A tyrosine, the second of an adjacent pair, lies on a loop of the glutaredoxin-like protein DUF836 from Nitrosomonas, where it meets two helices of a 69-residue minibinder. All structures and binding outcomes described here are computed rather than measured.

Target sequence: MDRKKLIVYGRRDCHLCQEMIAALQKLQKQIEFQFEVIDIDSDPQLVNQYNERIPVLVSANDKQDEICHYYLDEAALDAYFAKIR

Starting binder sequence: SLSPAERRERLRRENAGAAAEILRRAREEGSPRAVANAIDAYPREHPGELSFESRQFLVRELRERLAAQ

The predicted pose of the binder on its target:
Amino acid sequence: MDRKKLIVYGRRDCHLCQEMIAALQKLQKQIEFQFEVIDIDSDPQLVNQYNERIPVLVSANDKQDEICHYYLDEAALDAYFAKIR
Amino acid sequence: SLSPAERRERLRRENAGAAAEILRRAREEGSPRAVANAIDAYPREHPGELSFESRQFLVRELRERLAAQ
Repeated sequence: MDRKKLIVYGRRDCHLCQEMIAALQKLQKQIEFQFEVIDIDSDPQLVNQYNERIPVLVSANDKQDEICHYYLDEAALDAYFAKIR
Repeated sequence: SLSPAERRERLRRENAGAAAEILRRAREEGSPRAVANAIDAYPREHPGELSFESRQFLVRELRERLAAQ
């Protein structure tokens, strides 16, 4: 059971999205977790929900609680990981 | 069609007022999330003034300006 899985909601043509993905990939070298990227343009409900706030990092659980948006907040991510220990 | 540099300069001109207000608020807060918080707050008093492209620009531009101090 992989409890440390995250979702990034973003777009392919989105500079901030690529920057957040790169920051997460760099952090993966130090901390064990997985993430997937979902393109909000694949689903009109995702566009409506996330609007112009992308990239949005959320937990991959049923609640999908927001951890941060626009850019990676490492303190917020550390707090989330401490919470689900 | 504009080059990437010309497009960035246009965005800087078009968003000069918003950038000044957002930067002022971000400096007052002084937290790691200050730029994000200030950008989220700006549309509440200025509806429709920040396009997606402008938000992308402002996040990067203002974080760079704060880091250069």

In the starting model, binder helix 2 runs along target His69, Tyr70, Tyr71 and Asp73. Helix 3 also meets the tyrosines and extends over target Leu16, Glu19, Glu52 and Ile54. Each trial modifies the running best, initially this design, and is compared with it.

Trial 1 makes F52A in helix 3, where binder Phe52 rests against target Glu52 and Ile54. The variant is predicted to behave as a severely compromised binder. It cannot be placed reliably on the target, which suggests that a methyl group is too small to replace the ring's nonpolar contact.

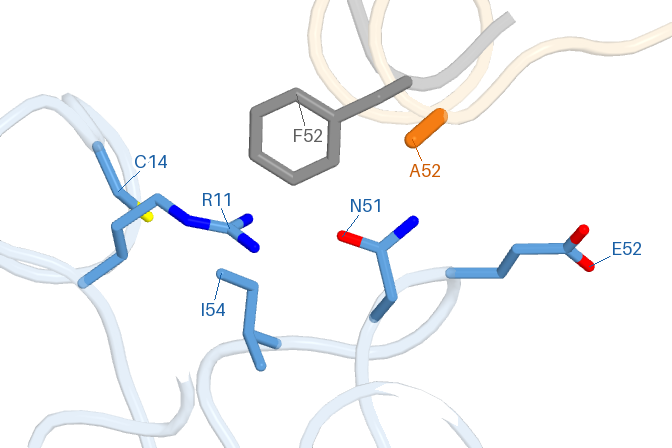
F52A near target Cys14, Glu52 and Ile54, with the old side chain in gray, the new one in orange and target residues in blue. Only one of the repeated predictions is pictured each time, with dashes for its possible hydrogen bonds; some don't hold up in repeat predictions, and the text doesn't count them.

Trial 2 makes I39V in helix 2, where binder Ile39 contacts target Tyr70. Applied to the running best, the substitution favors predicted binding and is carried forward. Val39 keeps the contact and binder Asp40 now also lies against Tyr70, while binder Phe52 leaves target Glu52. The smaller side chain may let helix 2 settle closer to the tyrosine.

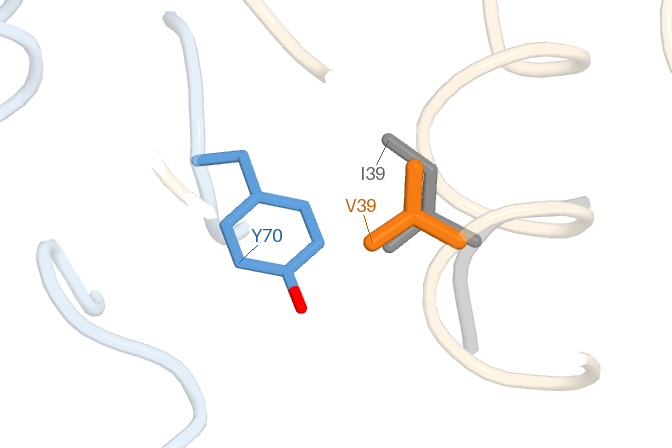
I39V beside target Tyr70.

Trial 3 makes R33K/Q56M. Binder Arg33, in helix 2, hydrogen-bonds to the backbone of target His69 and Tyr71, lies against Tyr71 and forms a salt bridge with Asp73. Binder Gln56, in helix 3, touches target Leu16 and hydrogen-bonds to the Ile54 backbone. The variant is expected to bind far more weakly than the running best. No dependable pose emerges. Both substitutions reduce hydrogen-bonding capacity, but this trial cannot apportion the loss.

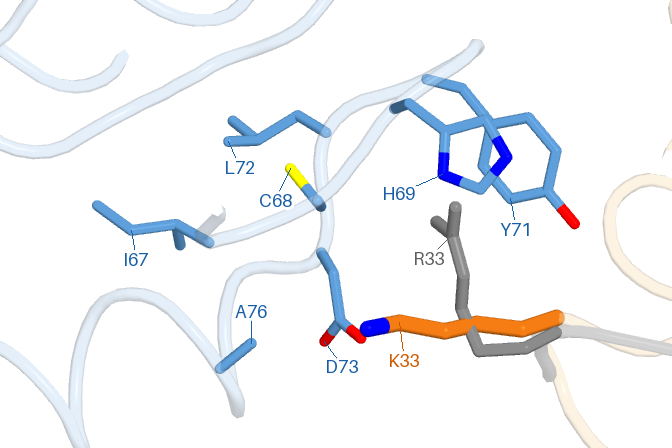
R33K, with the variant laid onto the earlier pose, near target His69, Tyr71 and Asp73.

Trial 4 makes R33H, replacing the same arginine that spans target His69, Tyr71 and Asp73. With it in place, the binder is predicted to bind much worse. His33 keeps the His69 backbone bond and touches Tyr71, but loses the Tyr71 backbone bond and the salt bridge, and binder Asp40 no longer rests on target Tyr70. Histidine probably lacks both the reach and the charge required.

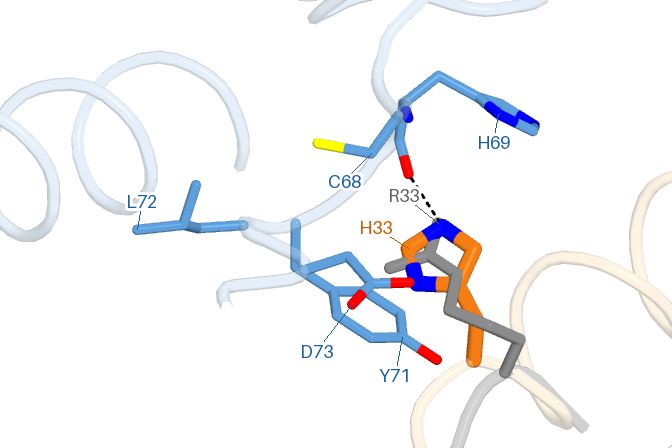
R33H near target His69, Tyr71 and Asp73.

Trial 5 makes F52Y/R55M in helix 3. Binder Phe52 touches target Ile54, while binder Arg55 forms a salt bridge with target Glu52 and a hydrogen bond with Tyr70. In the modelled complex, the variant binds far less favorably than the running best. Its placement is uncertain, so contacts cannot show whether the added hydroxyl, the lost charge or both are responsible.

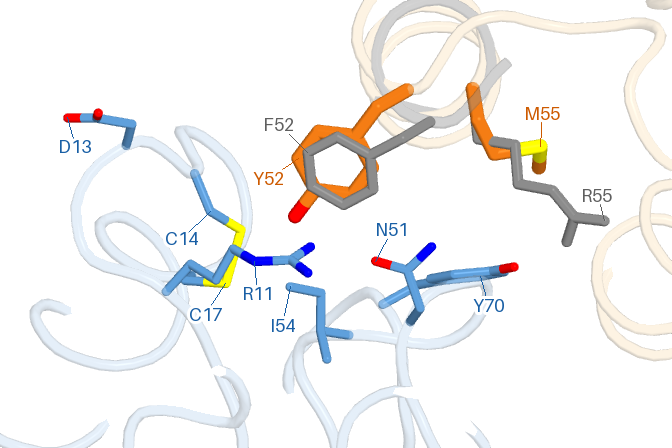
F52Y/R55M near target Cys14, Ile54 and Tyr70.

Trial 6 makes V35T/A36L in helix 2. Binder Val35 only grazes target Tyr71, whereas binder Ala36 sits against both tyrosines and bonds to Tyr71 through its backbone. Predicted affinity declines sharply. Thr35 has no lasting contact, Leu36 touches only Tyr70, and binder Pro32 and Arg33 lose their hold on Tyr71. Leucine may wedge the helix away from the loop, although its effect is not isolated.

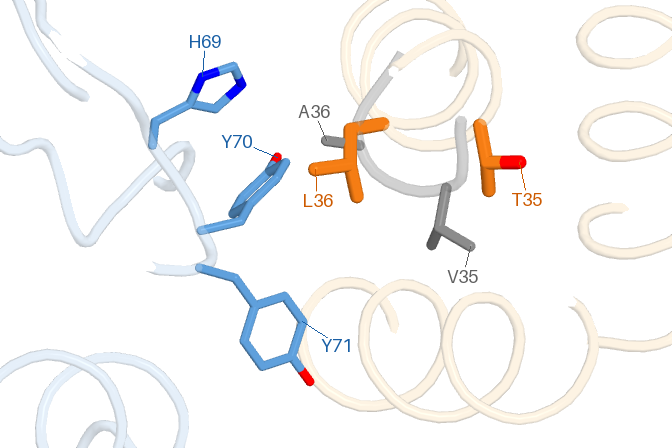
V35T/A36L near target His69, Tyr70 and Tyr71.

Trial 7 makes R63M in helix 3, where binder Arg63 leans on target Tyr71. The variant behaves in the model as a greatly weakened binder. Met63 still touches the ring, and binder Pro32 and Arg55 gain tyrosine packing, but the hydrogen bonds from binder Pro32 and Arg33 to the target loop disappear. Arg63 may help hold Tyr71 in a position that supports those bonds.

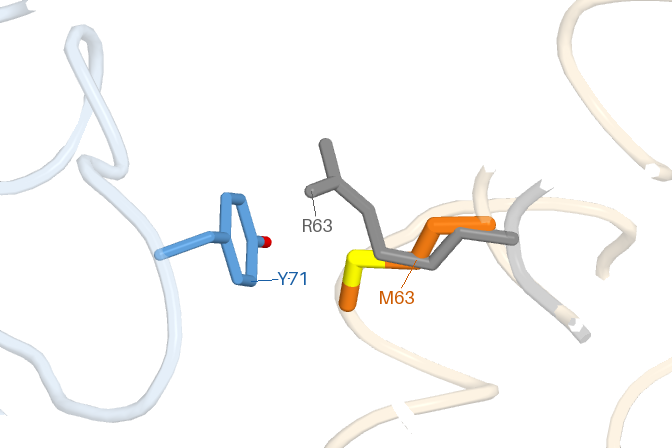
R63M beside target Tyr71.

Trial 8 makes R60N in helix 3. In the running best, binder Arg60 touches target His15 and forms a salt bridge with Glu19. The substitution strongly disfavors predicted binding. The binder adopts a different pose, with Asn60 bonded to the backbone of target Phe35. A short polar side chain may offer the original site too little contact.

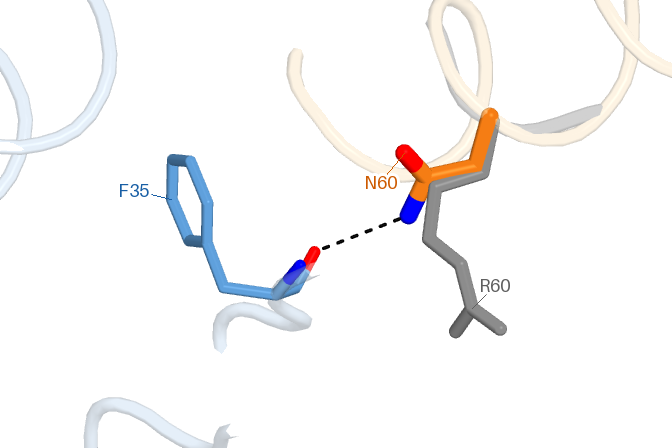
R60N near target Phe35, with the old binder laid onto the new pose.

Trial 9 makes Q56Y, replacing the glutamine that meets target Leu16 and the Ile54 backbone. The variant is expected to show much weaker binding than the running best. The model finds no convincing arrangement, possibly because a rigid ring cannot fit where the slender amide approaches the target backbone.

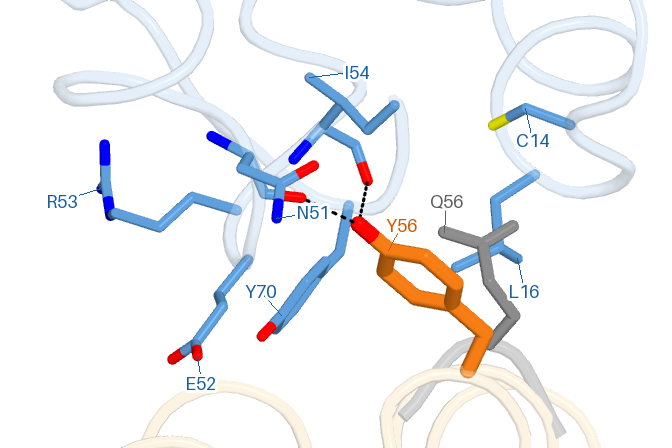
Q56Y near target Cys14, Leu16 and Ile54.

Trial 10 makes Q56M alone, again opposite target Leu16 and Ile54. With methionine here, computed binding is far worse. Met56 retains the Leu16 contact and binder Phe52 regains target Glu52, but the bond to the Ile54 backbone is gone. Because methionine is close to glutamine in size, the result points to a need for the amide itself.

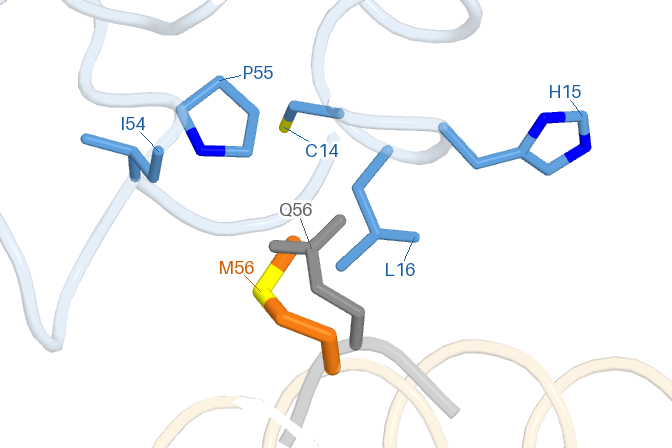
Q56M near target His15, Leu16 and Ile54.

Trial 11 makes V35A/R60L, altering the valine at the edge of target Tyr71 and the arginine that meets target His15 and Glu19. In the modelled complex, the variant binds much less favorably. No reliable pose is available to explain this, and the cost could come from either position.

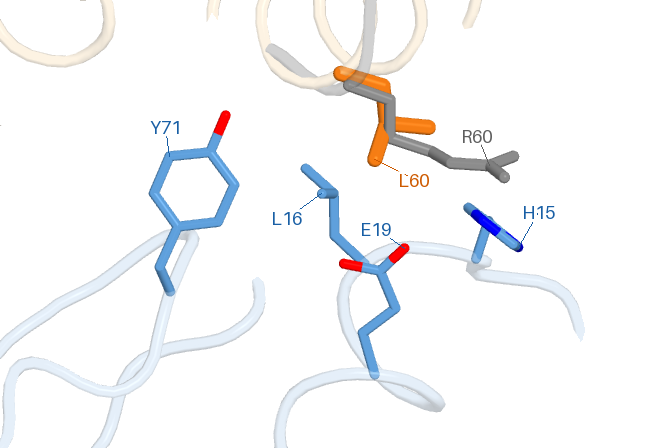
R60L near target His15, Leu16 and Glu19.

Trial 12 makes P32L/F52W. Binder Pro32, in the loop before helix 2, bonds through its backbone to target Tyr71, and binder Phe52 touches target Ile54. Predicted affinity falls steeply. Trp52 spreads over target Cys14, Glu52 and Ile54, and binder Arg63 pairs with target Glu19. However, Leu32 trades the hydrogen bond for packing, and binder Arg33 loses its bonds to the target backbone, although its own backbone now bonds to Tyr71. The disturbance at this loop may outweigh the added contacts.

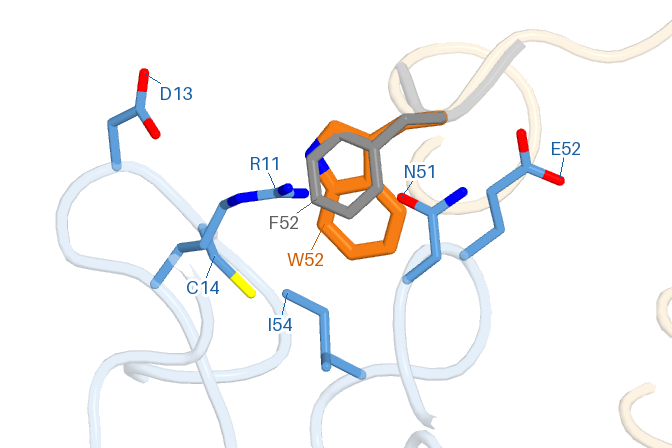
F52W near target Cys14, Glu52 and Ile54.

Trial 13 makes P32R/R63I, replacing the proline that bonds to target Tyr71 and the arginine that leans on it. The variant is predicted to behave as a much poorer binder. Arg32 lies against the tyrosine, Ile63 scarcely reaches it, and binder Arg33 rearranges as in trial 12. Loss of its bonds to the target backbone is again a plausible cause, attributable to neither substitution alone.

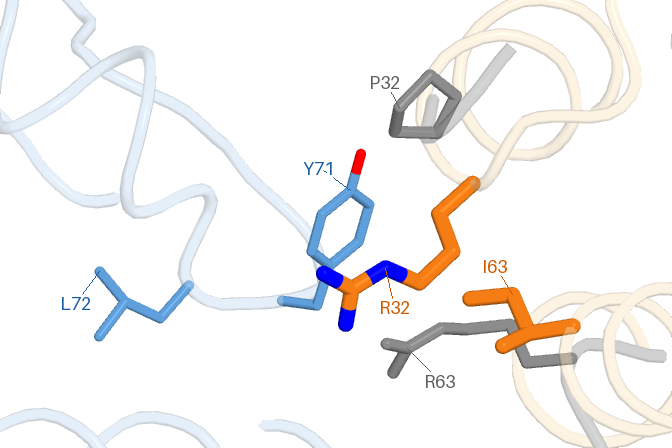
P32R/R63I near target Tyr71 and Leu72.

Trial 14 makes P43K/R60M. Binder Pro43, in helix 2, has no persistent target contact, and binder Arg60 meets target His15 and Glu19. Applied to the running best, the pair favors predicted binding and is carried forward. Lys43 forms a salt bridge with target Glu52 and bonds to its backbone, while Met60 covers target His15 and Leu16. Binder Arg55 shifts its hydrogen bond from target Tyr70 to the Asn51 backbone, and binder Gln56 shifts from the Ile54 backbone to that of His15. The new charge pair, the nonpolar cover or both may account for the gain, which comes despite the lost Glu19 salt bridge.

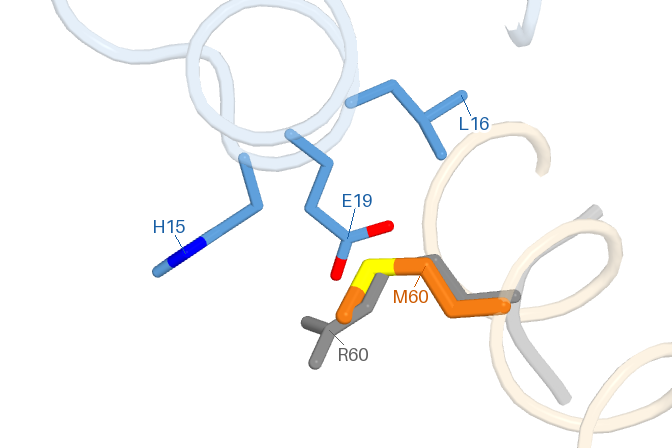
R60M near target His15, Leu16 and Glu19.

Trial 15 makes E53D/R55I in helix 3. Binder Glu53 makes no stable target contact, while binder Arg55 bonds to the target Asn51 backbone, pairs with Glu52 and touches Tyr70. The variant is expected to show stronger binding and becomes the running best. Asp53 stays out of the interface, and Ile55 rests on target Glu52 and Tyr70. Binder Gln56 regains the Ile54 backbone bond, although binder Lys43 loses its salt bridge. Compact nonpolar packing may suit position 55, but a contribution from Asp53 cannot be excluded.

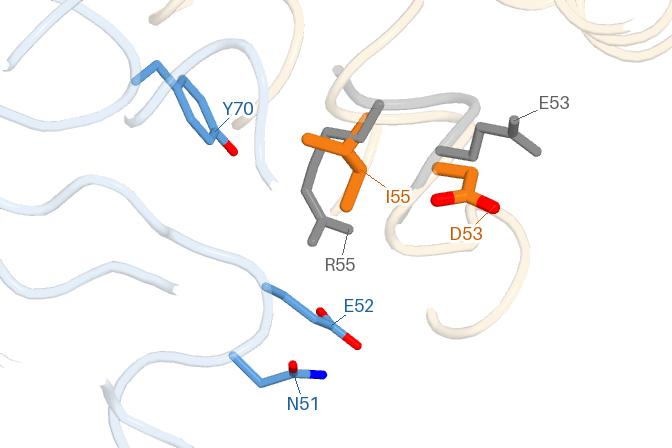
E53D/R55I near target Asn51, Glu52 and Tyr70.

Trial 16 makes A36R/V59F. Binder Ala36 and Val59 meet the target tyrosines from helices 2 and 3, respectively, and Val59 also touches target Leu16. With both substitutions in place, the binder is predicted to bind far worse. Phe59 keeps the same partners and Arg36 pairs with target Asp73, but binder Arg33 loses its grip on His69 and Tyr71. The added bulk probably crowds the tyrosines, and Arg36 may compete with Arg33.

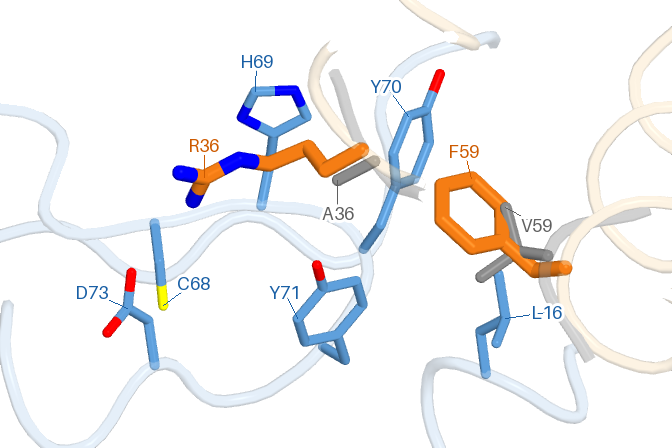
A36R/V59F near target Leu16, Tyr70, Tyr71 and Asp73.

Trial 17 makes D40Q in helix 2, where binder Asp40 hydrogen-bonds to target His69 and Tyr70. In the modelled complex, the variant binds far less favorably than the running best. Gln40 keeps the same contacts, while binder Lys43 exchanges a hydrogen bond to target Tyr70 for a salt bridge with Glu52. These modest changes do not explain so large a loss, though aspartate's charge or shorter length may matter.

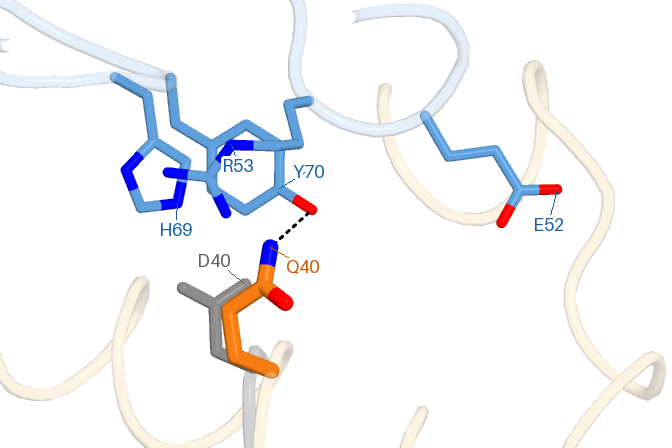
D40Q near target Glu52, His69 and Tyr70.

Trial 18 makes R33I/D40L, replacing the binder side chains that bond to target His69, Tyr70, Tyr71 and Asp73. Predicted affinity declines greatly. No trustworthy pose is found, consistent with nonpolar side chains being unable to satisfy the loop's polar groups.

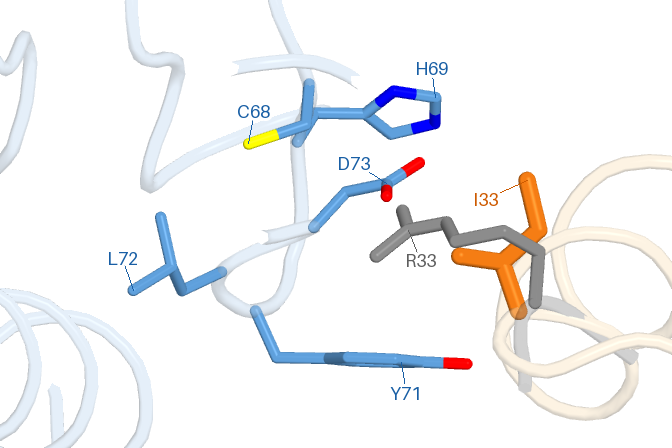
R33I, with the variant laid onto the earlier pose, near target His69, Tyr71 and Asp73.

Trial 19 makes R33E/D40A at the same binder positions along the target's tyrosine loop. The variant is predicted to behave as a heavily compromised binder. Its position on the target is unresolved. Glu33 could repel target Asp73 and Ala40 cannot form side-chain hydrogen bonds, but these effects are not separated.

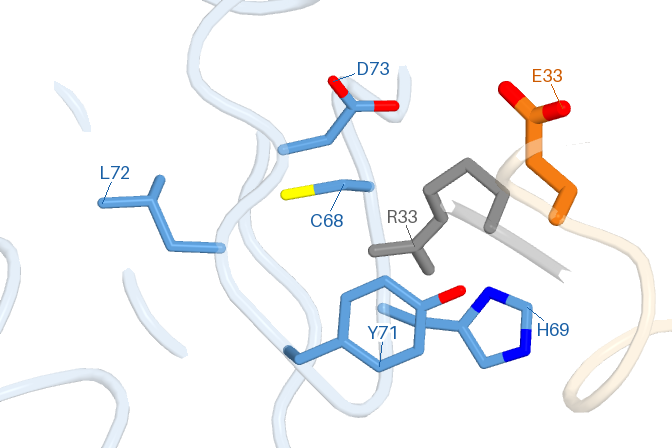
R33E near target His69, Tyr71 and Asp73.

The overall best is the design from trial 15, which carries I39V/P43K/E53D/R55I/R60M. Its interface is modelled with confidence, and it is predicted to bind far better than the starting design.

Final binder sequence: SLSPAERRERLRRENAGAAAEILRRAREEGSPRAVANAVDAYKREHPGELSFDSIQFLVMELRERLAAQ

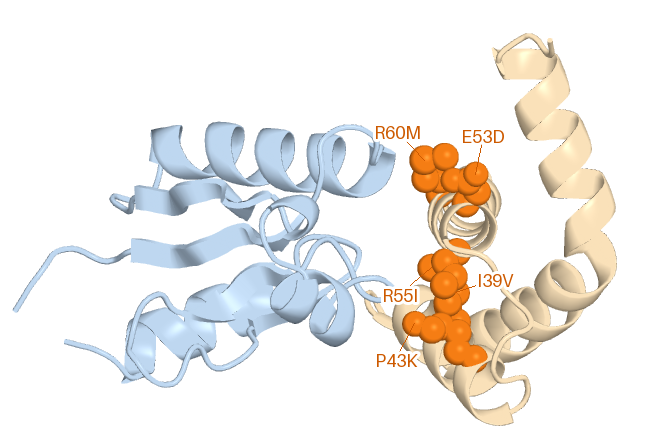
The final complex, with the target in pale blue, the binder in pale orange and side chains that differ from the start as orange spheres.

The predictions favor a binder that fits closely around target Tyr70 and Tyr71 and hydrogen-bonds to their loop. On the binder, this means arginine at 33 to reach the target backbone and Asp73, and aspartate at 40 for target His69 and Tyr70. Small nonpolar side chains suit positions 36, 39 and 59, with binder Pro32 and Arg63 flanking Tyr71. Toward target Leu16 and Ile54, the models favor phenylalanine at binder position 52 and glutamine at 56, whose amide engages the target backbone. Lysine at 43, isoleucine at 55 and methionine at 60 also suit the site, although each is supported only as part of a pair. The predictions argue against adding bulk beside the tyrosines, stripping the ring from position 52, or giving up hydrogen bonds to the backbone of the tyrosine loop for extra packing or new salt bridges.